Reading a minibinder's interface with a YbjN domain protein

The binder covers a largely nonpolar helical face of its target, along with a neighbouring strand edge and loops rich in aromatic side chains. The target is a YbjN domain-containing protein from Canibacter zhoujuaniae, and the binder is a 72-residue minibinder. All structures and binding outcomes here are computed, not measured.

Target sequence: MRESSPANPDAPEPLQQQVTVVTLGRLIKLFDSYEWHYELDEEGYIKGLWNNYLHYFHLDEGTSNILQITAFARESVDPARRDELEAFIDDWHRERHWPKLIYEDTEDGDLLLRALFAHDFHAGATDAQLDLLVNCALTTIAYALDAAAEQFSTPDTVLPERDY

Starting binder: MERQDFKPEQIAKIIQAFIDNDDMEALVIFIENFSGDDDEAIYRLQSVLNHANLTEEQREYLEKQLEELKRR

The two are predicted to dock like this:
């Protein structure tokens, strides 16, 4: 069997199979292709709502080229349930690779769950690879935050009354 | 700020994208990520083997991963 690279320069490839450096511009172009709504801040963070969870995307462009995606639960958790939240997080990490879950104590003393997803783009990516990475992140984050919402929230608080 | 919904039916589309990109290690990780236990992961992986268009090399890899899951 011949080992050949996808980057074989003699092979005709669709544009989406070319590996190039991942830039903020490529990420924005991807978001625009989906007609997603987002805000870009002065520090280069992209902020948006997916499934009514707030997400921040940050690409450490020109240095590590790590893309970090952080998302927040919709509601905080009562601190009386700290042990339960910690067990949920530990069980998640034991059984699942994505996303990483942490919680923060807020100034009000409540517990705010966050999902973290990071990917190292030092080797670049094709458009298809970038598209897949972003959608994998959004999907796995949504699954984790939905699972937490189901365990720590009531049905009235979570979905039907807020989506219309 | 306006919302956009990202729906669970996209799981199948993402699985197909992993296959199309030949990122089979990540595919198995993704499947395990959406499975509540090893039995569900086995079921999902078997479904991929039964229904997806796979190269022979991709099929062999997934069959090895399926065997490994069954031994857990």
């Amino acid at each position: 069997m011949r080992e050949s690279s996808p980057a074989n320069p003699d092979a005709p490839e669709p544009l989406q199979q070319q590996v190039t450096v991942v830039t903020l511009g490529r990420l924005i172009k991807l978001f625009d292709s989906y007609e997603w709504h987002y805000e870009l801040d002065e520090e280069g963070y992209i902020k948006g709502l997916w499934n009514n969870y707030l997400h921040y995307f940050h690409l450490d462009e020109g240095t590590s080229n790590i893309l970090q995606i952080t998302a927040f639960a919709r509601e905080s958790v009562d601190p009386a349930r700290r042990d339960e939240l910690e067990a949920f997080i530990d069980d998640w990490h034991r059984e699942r690779h994505w996303p990483k879950l942490i919680y923060e104590d807020t100034e009000d003393g409540d517990l705010l769950l966050r999902a973290l997803f990071a990917h190292d783009f030092h080797a670049g990516a094709t458009d298809a690879q970038l598209d897949l990475l972003v959608n994998c992140a959004l999907t796995t984050i949504a699954y984790a935050l939905d699972a937490a919402a189901e365990q720590f929230s009531t049905p009235d608080t979570v979905l039907p009354e807020r989506d219309y | 700020m306006e919302r956009q919904d990202f729906k669970p039916e996209q799981i199948a589309k993402i699985i197909q994208a992993f296959i199309d990109n030949d990122d089979m290690e990540a595919l198995v990780i993704f499947i395990e990520n959406f499975s509540g236990d090893d039995d569900e992961a086995i079921y999902r992986l078997q479904s991929v083997l039964n229904h997806a268009n796979l190269t022979e090399e991709q099929r062999e890899y997934l069959e090895k991963q399926l065997e490994e899951l069954k031994r857990r």

Each mutant is made from, and compared with, the best design so far, called the baseline. Mutations always refer to the binder.

Should we worry that A17Q with F34V might wreck binding? No, predicted binding improves, and both mutations enter the baseline. In the first helix, Q17 packs against target L132 as alanine did. In the second, the smaller V34 keeps target Y143 but gives up T139 and T140. Binder N33 now reaches T140, and binder K13 hydrogen-bonds to target Y34. Less bulk may let the helices settle better, but neither mutation can be credited alone.

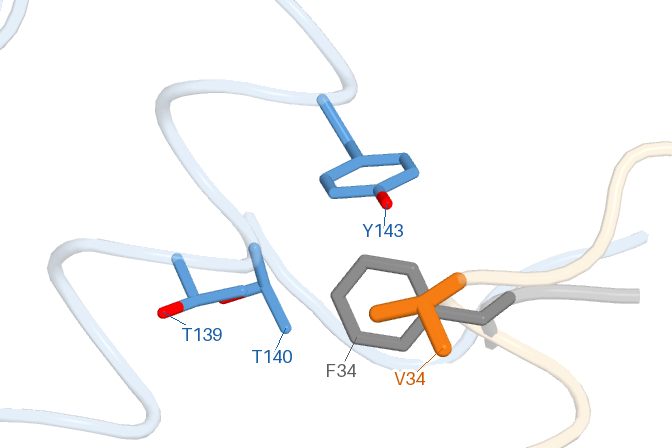
F34V beside target T139, T140 and Y143, with the old side chain gray, the new one orange and target residues blue. The close-ups each come from a single predicted structure, whose polar contacts are dashed; the description keeps to bonds found in a majority of the models.

Do R3Y and F30K strengthen binding? No, predicted binding is far weaker, and the mutant cannot be placed reliably on the target. In the baseline, R3 in the N-terminal loop lies against target L49 and N52, while F30 in the second helix covers C136, T139 and T140. Burying a charge on that uncharged patch is a plausible cause, though R3Y may contribute.

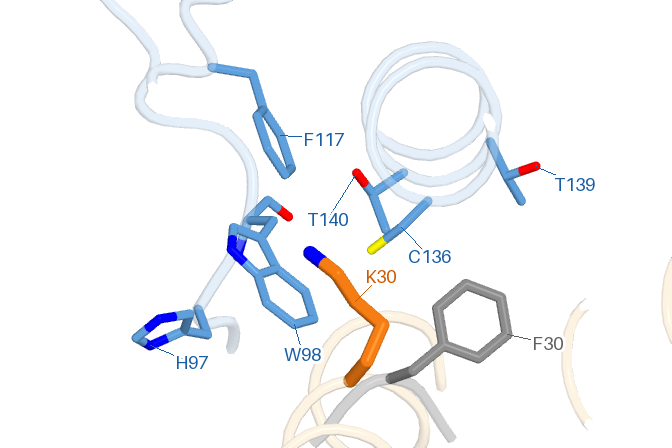
F30K, with the mutant laid onto the earlier pose, near target W98, C136, T139 and T140.

Could D5L and F30Y cost the binder some grip? Yes, the modelled grip loosens. Loop position 5 only grazes the target with either residue. Y30 keeps target C136 and T140, adds W98 and hydrogen-bonds to T139, but the binder shifts, and its M1 and R3 lose contacts with the target strand. Accommodating the hydroxyl may cost more than its bond returns.

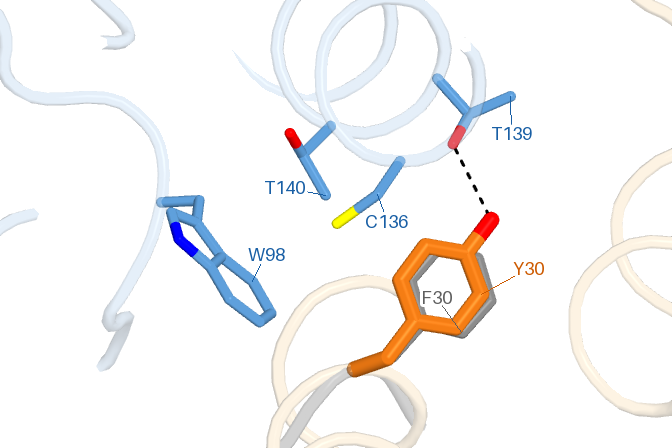
F30Y among target W98, C136, T139 and T140.

Is binding tighter or looser after M1D and I29Y? Neither, really, in the prediction. M1 lies across target E39, K47, G48 and L49, whereas aspartate finds no lasting contact, and nearby loop hydrogen bonds also go. In the second helix, Y29 rests on target H97 and W98 as isoleucine did. The binder's tip seems dispensable, unless the mutations offset each other.

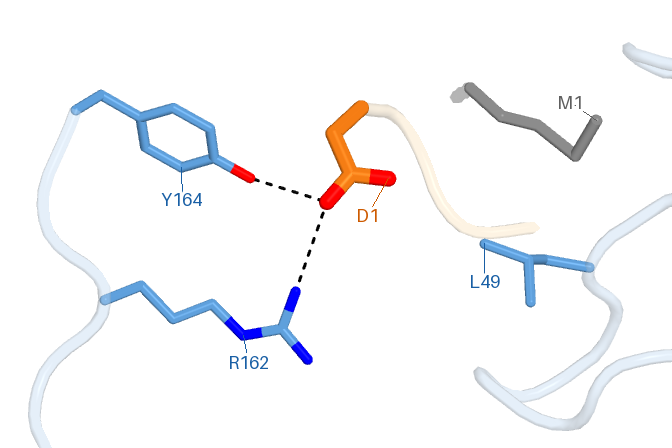
M1D, with the old binder laid onto the new pose, near target L49, R162 and Y164.

How does the A26G mutant bind compared with the baseline? It is predicted to bind more tightly, so G26 is carried forward. This second-helix position only brushes target W98 before and after, so the contacts do not explain the gain. Removing the methyl group might let the helix sit more comfortably.

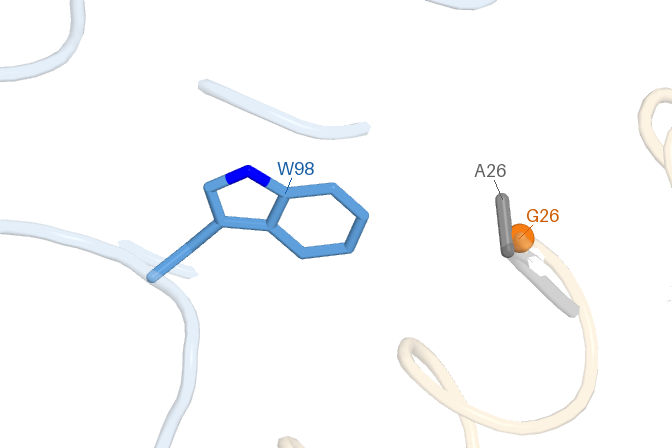
A26G next to target W98.

Does Q10M enhance binding? No, predicted binding is about the same, and the baseline stays. Q10, just before the first helix, hydrogen-bonds to target N135, while methionine merely skims N135 and T139. That bond seems to be worth little, perhaps because water can replace it.

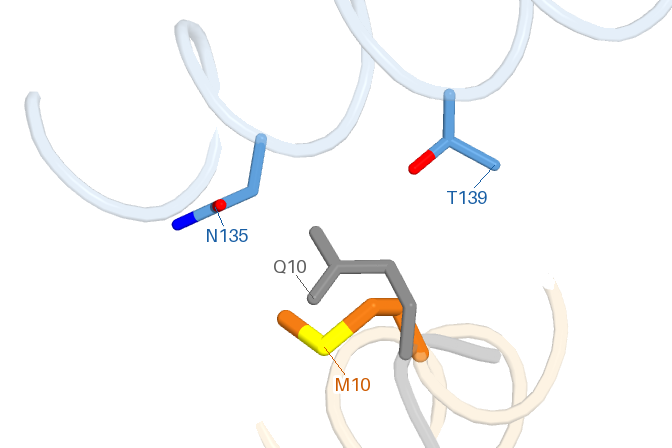
Q10M near target N135 and T139.

Is there reason to fear that E2M spoils binding? No, it appears to leave predicted binding alone. Methionine cannot make glutamate's hydrogen bond to target H37, but it still lies against that residue. This loop position evidently does not need its charge.

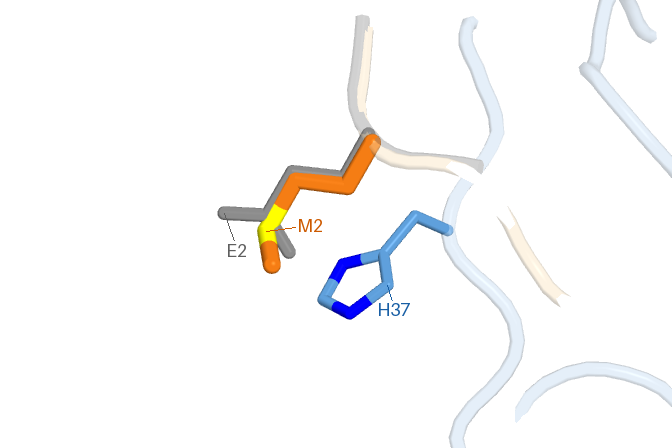
E2M beside target H37.

Do R3P and Q4L make binding stronger? No, it is predicted to become much weaker. Q4 nestles against target W36, L49 and W50. Its side chain hydrogen-bonds to the backbone of H37 and L49, and its own backbone pairs with L49 and N51. Leucine retains only the W36 contact, and P3 loses arginine's hold on L49 and N52. Leucine has no polar group to satisfy the target backbone, and proline may also distort the loop.

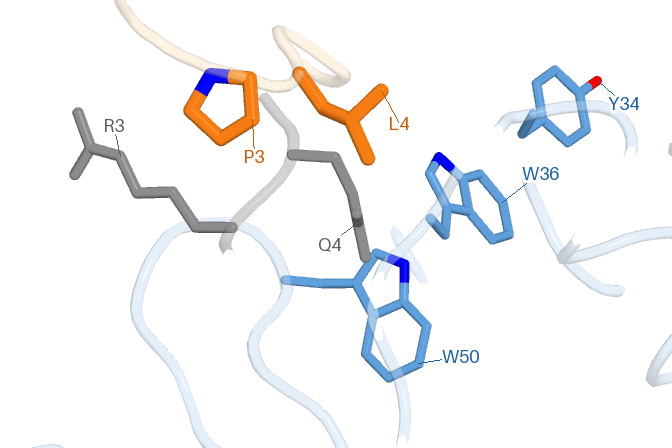
Q4L and R3P, with the old binder laid onto the new pose, near target Y34, W36 and W50.

Could F6W and G26S loosen the binder's hold? Yes, the predicted loss is large. Loop residue F6 sits against target W50, L138 and T139, with a backbone hydrogen bond to N51. Tryptophan reaches Y34, W36 and N135 but gives up T139 and that bond, while S26 grazes C136 and T139 instead of W98. The binder shifts, and its Q4 loses hydrogen bonds to target L49 and N51. The larger ring may pry the loop away, though serine could share the blame.

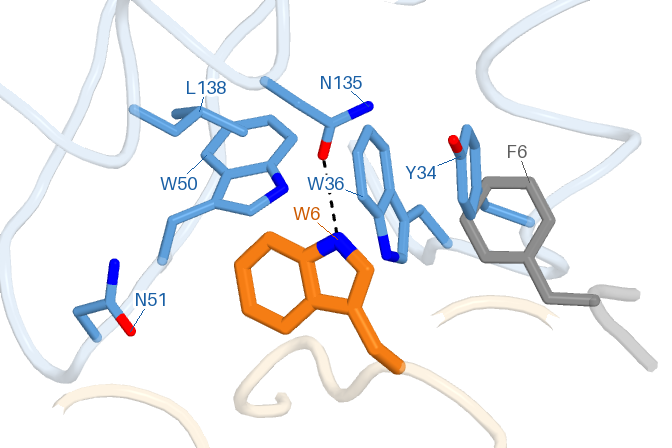
F6W, with the old binder laid onto the new pose, among target Y34, W36, W50, N51, N135 and L138.

Do M1E and I29A leave binding tighter or looser? Neither, by the prediction. Glutamate drops methionine's contacts with the target strand, as aspartate did. Even the small A29 still meets target H97 and W98, suggesting that this position needs little bulk.

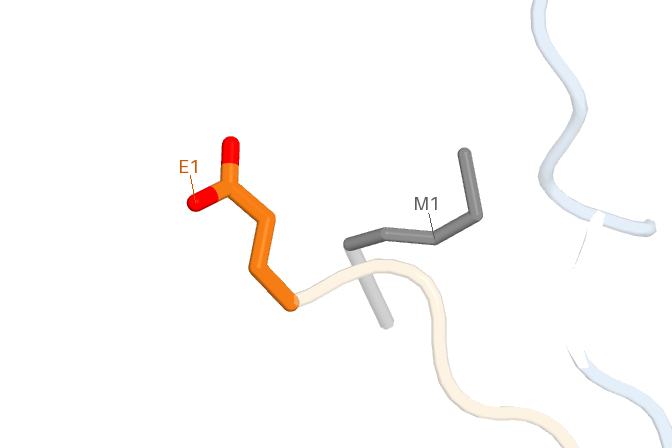
M1E, with the old binder laid onto the new pose and no target residue close enough to draw.

How does the D5E mutant compare with the baseline? Its modelled binding is much the same. Aspartate lightly touches target N51 and N52, and glutamate only N51. Lengthening an acid with so little contact changes little.

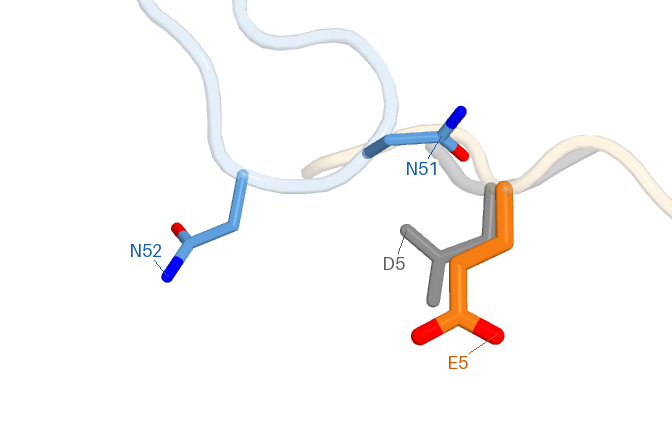
D5E near target N51 and N52.

Does the F30A mutant bind any better? No, predicted binding is reduced. Alanine leaves target C136, T139 and T140 and only brushes W98, and a new contact between binder I14 and target C136 does not make up for it. This lone mutation shows that F30 matters, probably because its ring fills the space against the target helix.

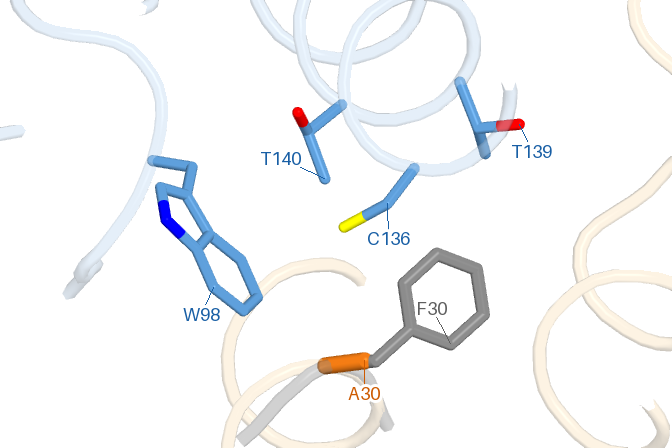
F30A facing target W98, C136, T139 and T140.

Might Q4W with N21D wreck binding? Yes, binding is predicted to worsen sharply. W4 packs against target W36, W50, N51 and L138 but makes none of glutamine's hydrogen bonds, and binder M1 loses its contacts with target E39, K47 and G48. In the first helix, D21 gives up asparagine's packing on target A128 and L132 and just grazes Q129. Aromatic packing seems a poor substitute for the loop's polar anchor, though both mutations may hurt.

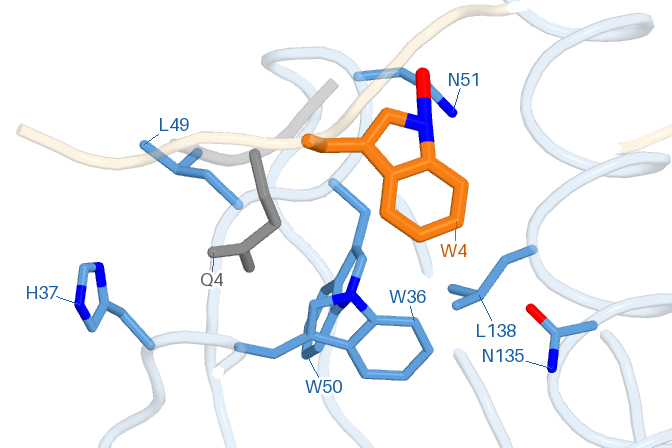
Q4W among target W36, H37, L49, W50, N51 and L138.

Does V34T strengthen binding? No, predicted binding stays about level. Threonine has nearly valine's shape and rests on target Y143 in the same way, so a hydroxyl appears tolerable here.

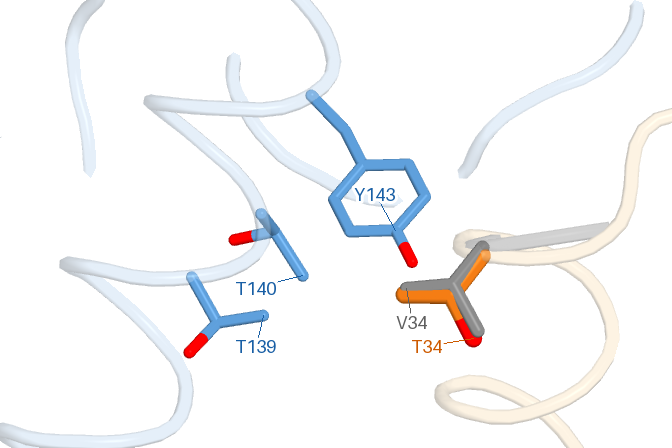
V34T near target T139, T140 and Y143.

Could Q4E and N21D weaken the grip? Yes, the computed grip loosens. E4 keeps the backbone pairing with target L49 and N51 and hydrogen-bonds to H37, but loses the side-chain bond to the L49 backbone, presumably because glutamate has no amide to donate it. D21 again makes only glancing contact and may account for some of the loss. Since the Q4W mutant shares N21D and fares far worse, glutamate looks less disruptive than tryptophan.

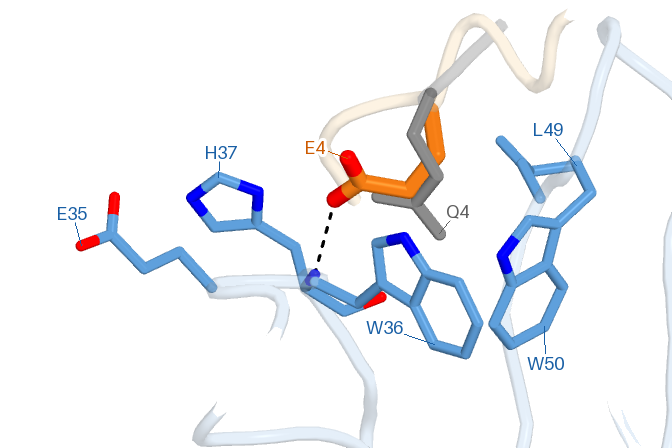
Q4E near target W36, H37, L49 and W50.

Is binding tighter or looser with I29P? The prediction barely moves. Proline meets target H97 and W98 as isoleucine does. Although proline often disturbs helices, no binding penalty shows here.

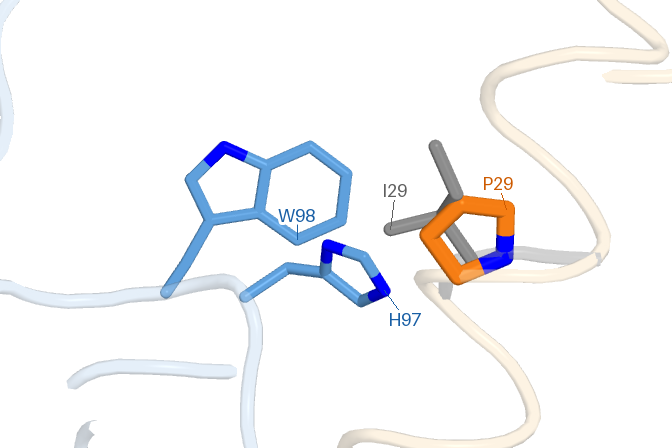
I29P beside target H97 and W98.

How does the mutant with F6N and I29M bind relative to the baseline? It is predicted to bind more tightly, and both mutations are kept. N6 gives up phenylalanine's packing on target L138 and T139 and takes over Q4's role, lying against W36 and W50 and hydrogen-bonding to the backbone of H37, L49 and N51. The loop slides along, so binder Q4 now bonds to the target's H37 side chain and M1 lets go of E39, K47 and G48. M29 keeps target H97 and W98. Given the tolerance at position 29, F6N is the likelier cause, but it is not tested alone.

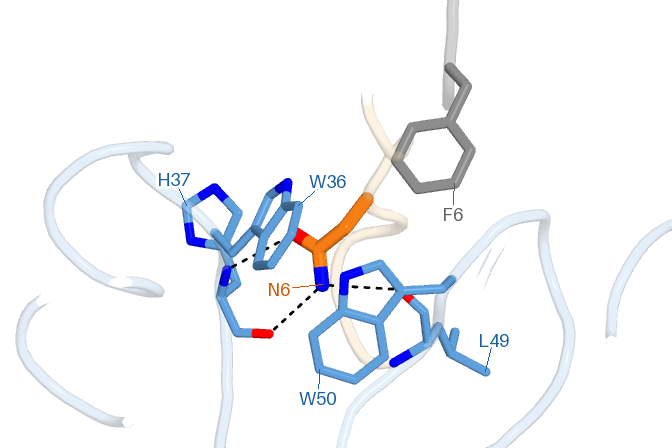
F6N, with the old binder laid onto the new pose, near target W36, H37, L49 and W50.

The best design overall carries F6N, A17Q, A26G, I29M and F34V. It has a confidently modelled interface and is predicted to bind far better than the starting binder.

Final binder: MERQDNKPEQIAKIIQQFIDNDDMEGLVMFIENVSGDDDEAIYRLQSVLNHANLTEEQREYLEKQLEELKRR

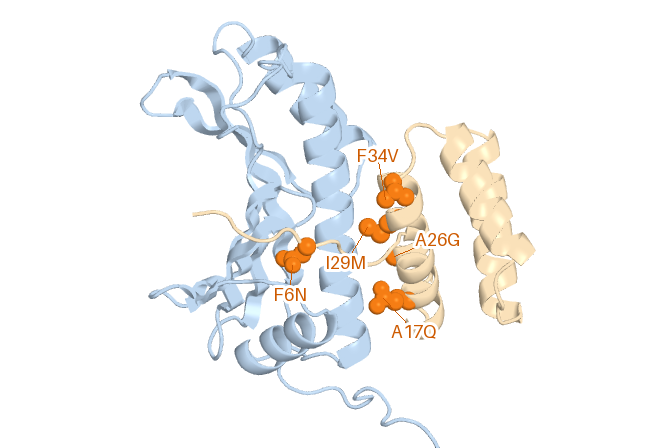
The final complex, with the target pale blue, the binder pale orange and the side chains that differ from the start as orange spheres.

The predictions favor an amide side chain beside target W36 and W50, hydrogen-bonded to the backbone of H37 and L49 while its own backbone pairs with L49 and N51. Binder Q4 fills this role at first, and N6 in the final design. Mutants that put leucine, tryptophan or glutamate in this site all fare worse, as does one with tryptophan at position 6, though each carries a second mutation.

On the target's helical face, the predictions favor phenylalanine at binder position 30, against C136, T139 and T140. Alanine is worse there, and the paired mutants argue against lysine and tyrosine. Binder I14 and F18, never varied, add nonpolar packing along target L132, N135, C136 and T139, while N33 hydrogen-bonds to the loop from R96 to W98. Glycine is favored over alanine at position 26, a small branched side chain suits position 34 against target Y143, and neutral N21 looks safer than aspartate. Binder positions 1, 2, 5, 10 and 29 accept substitutions with little predicted effect, so the priority is to preserve the loop's amide anchor and the ring at position 30.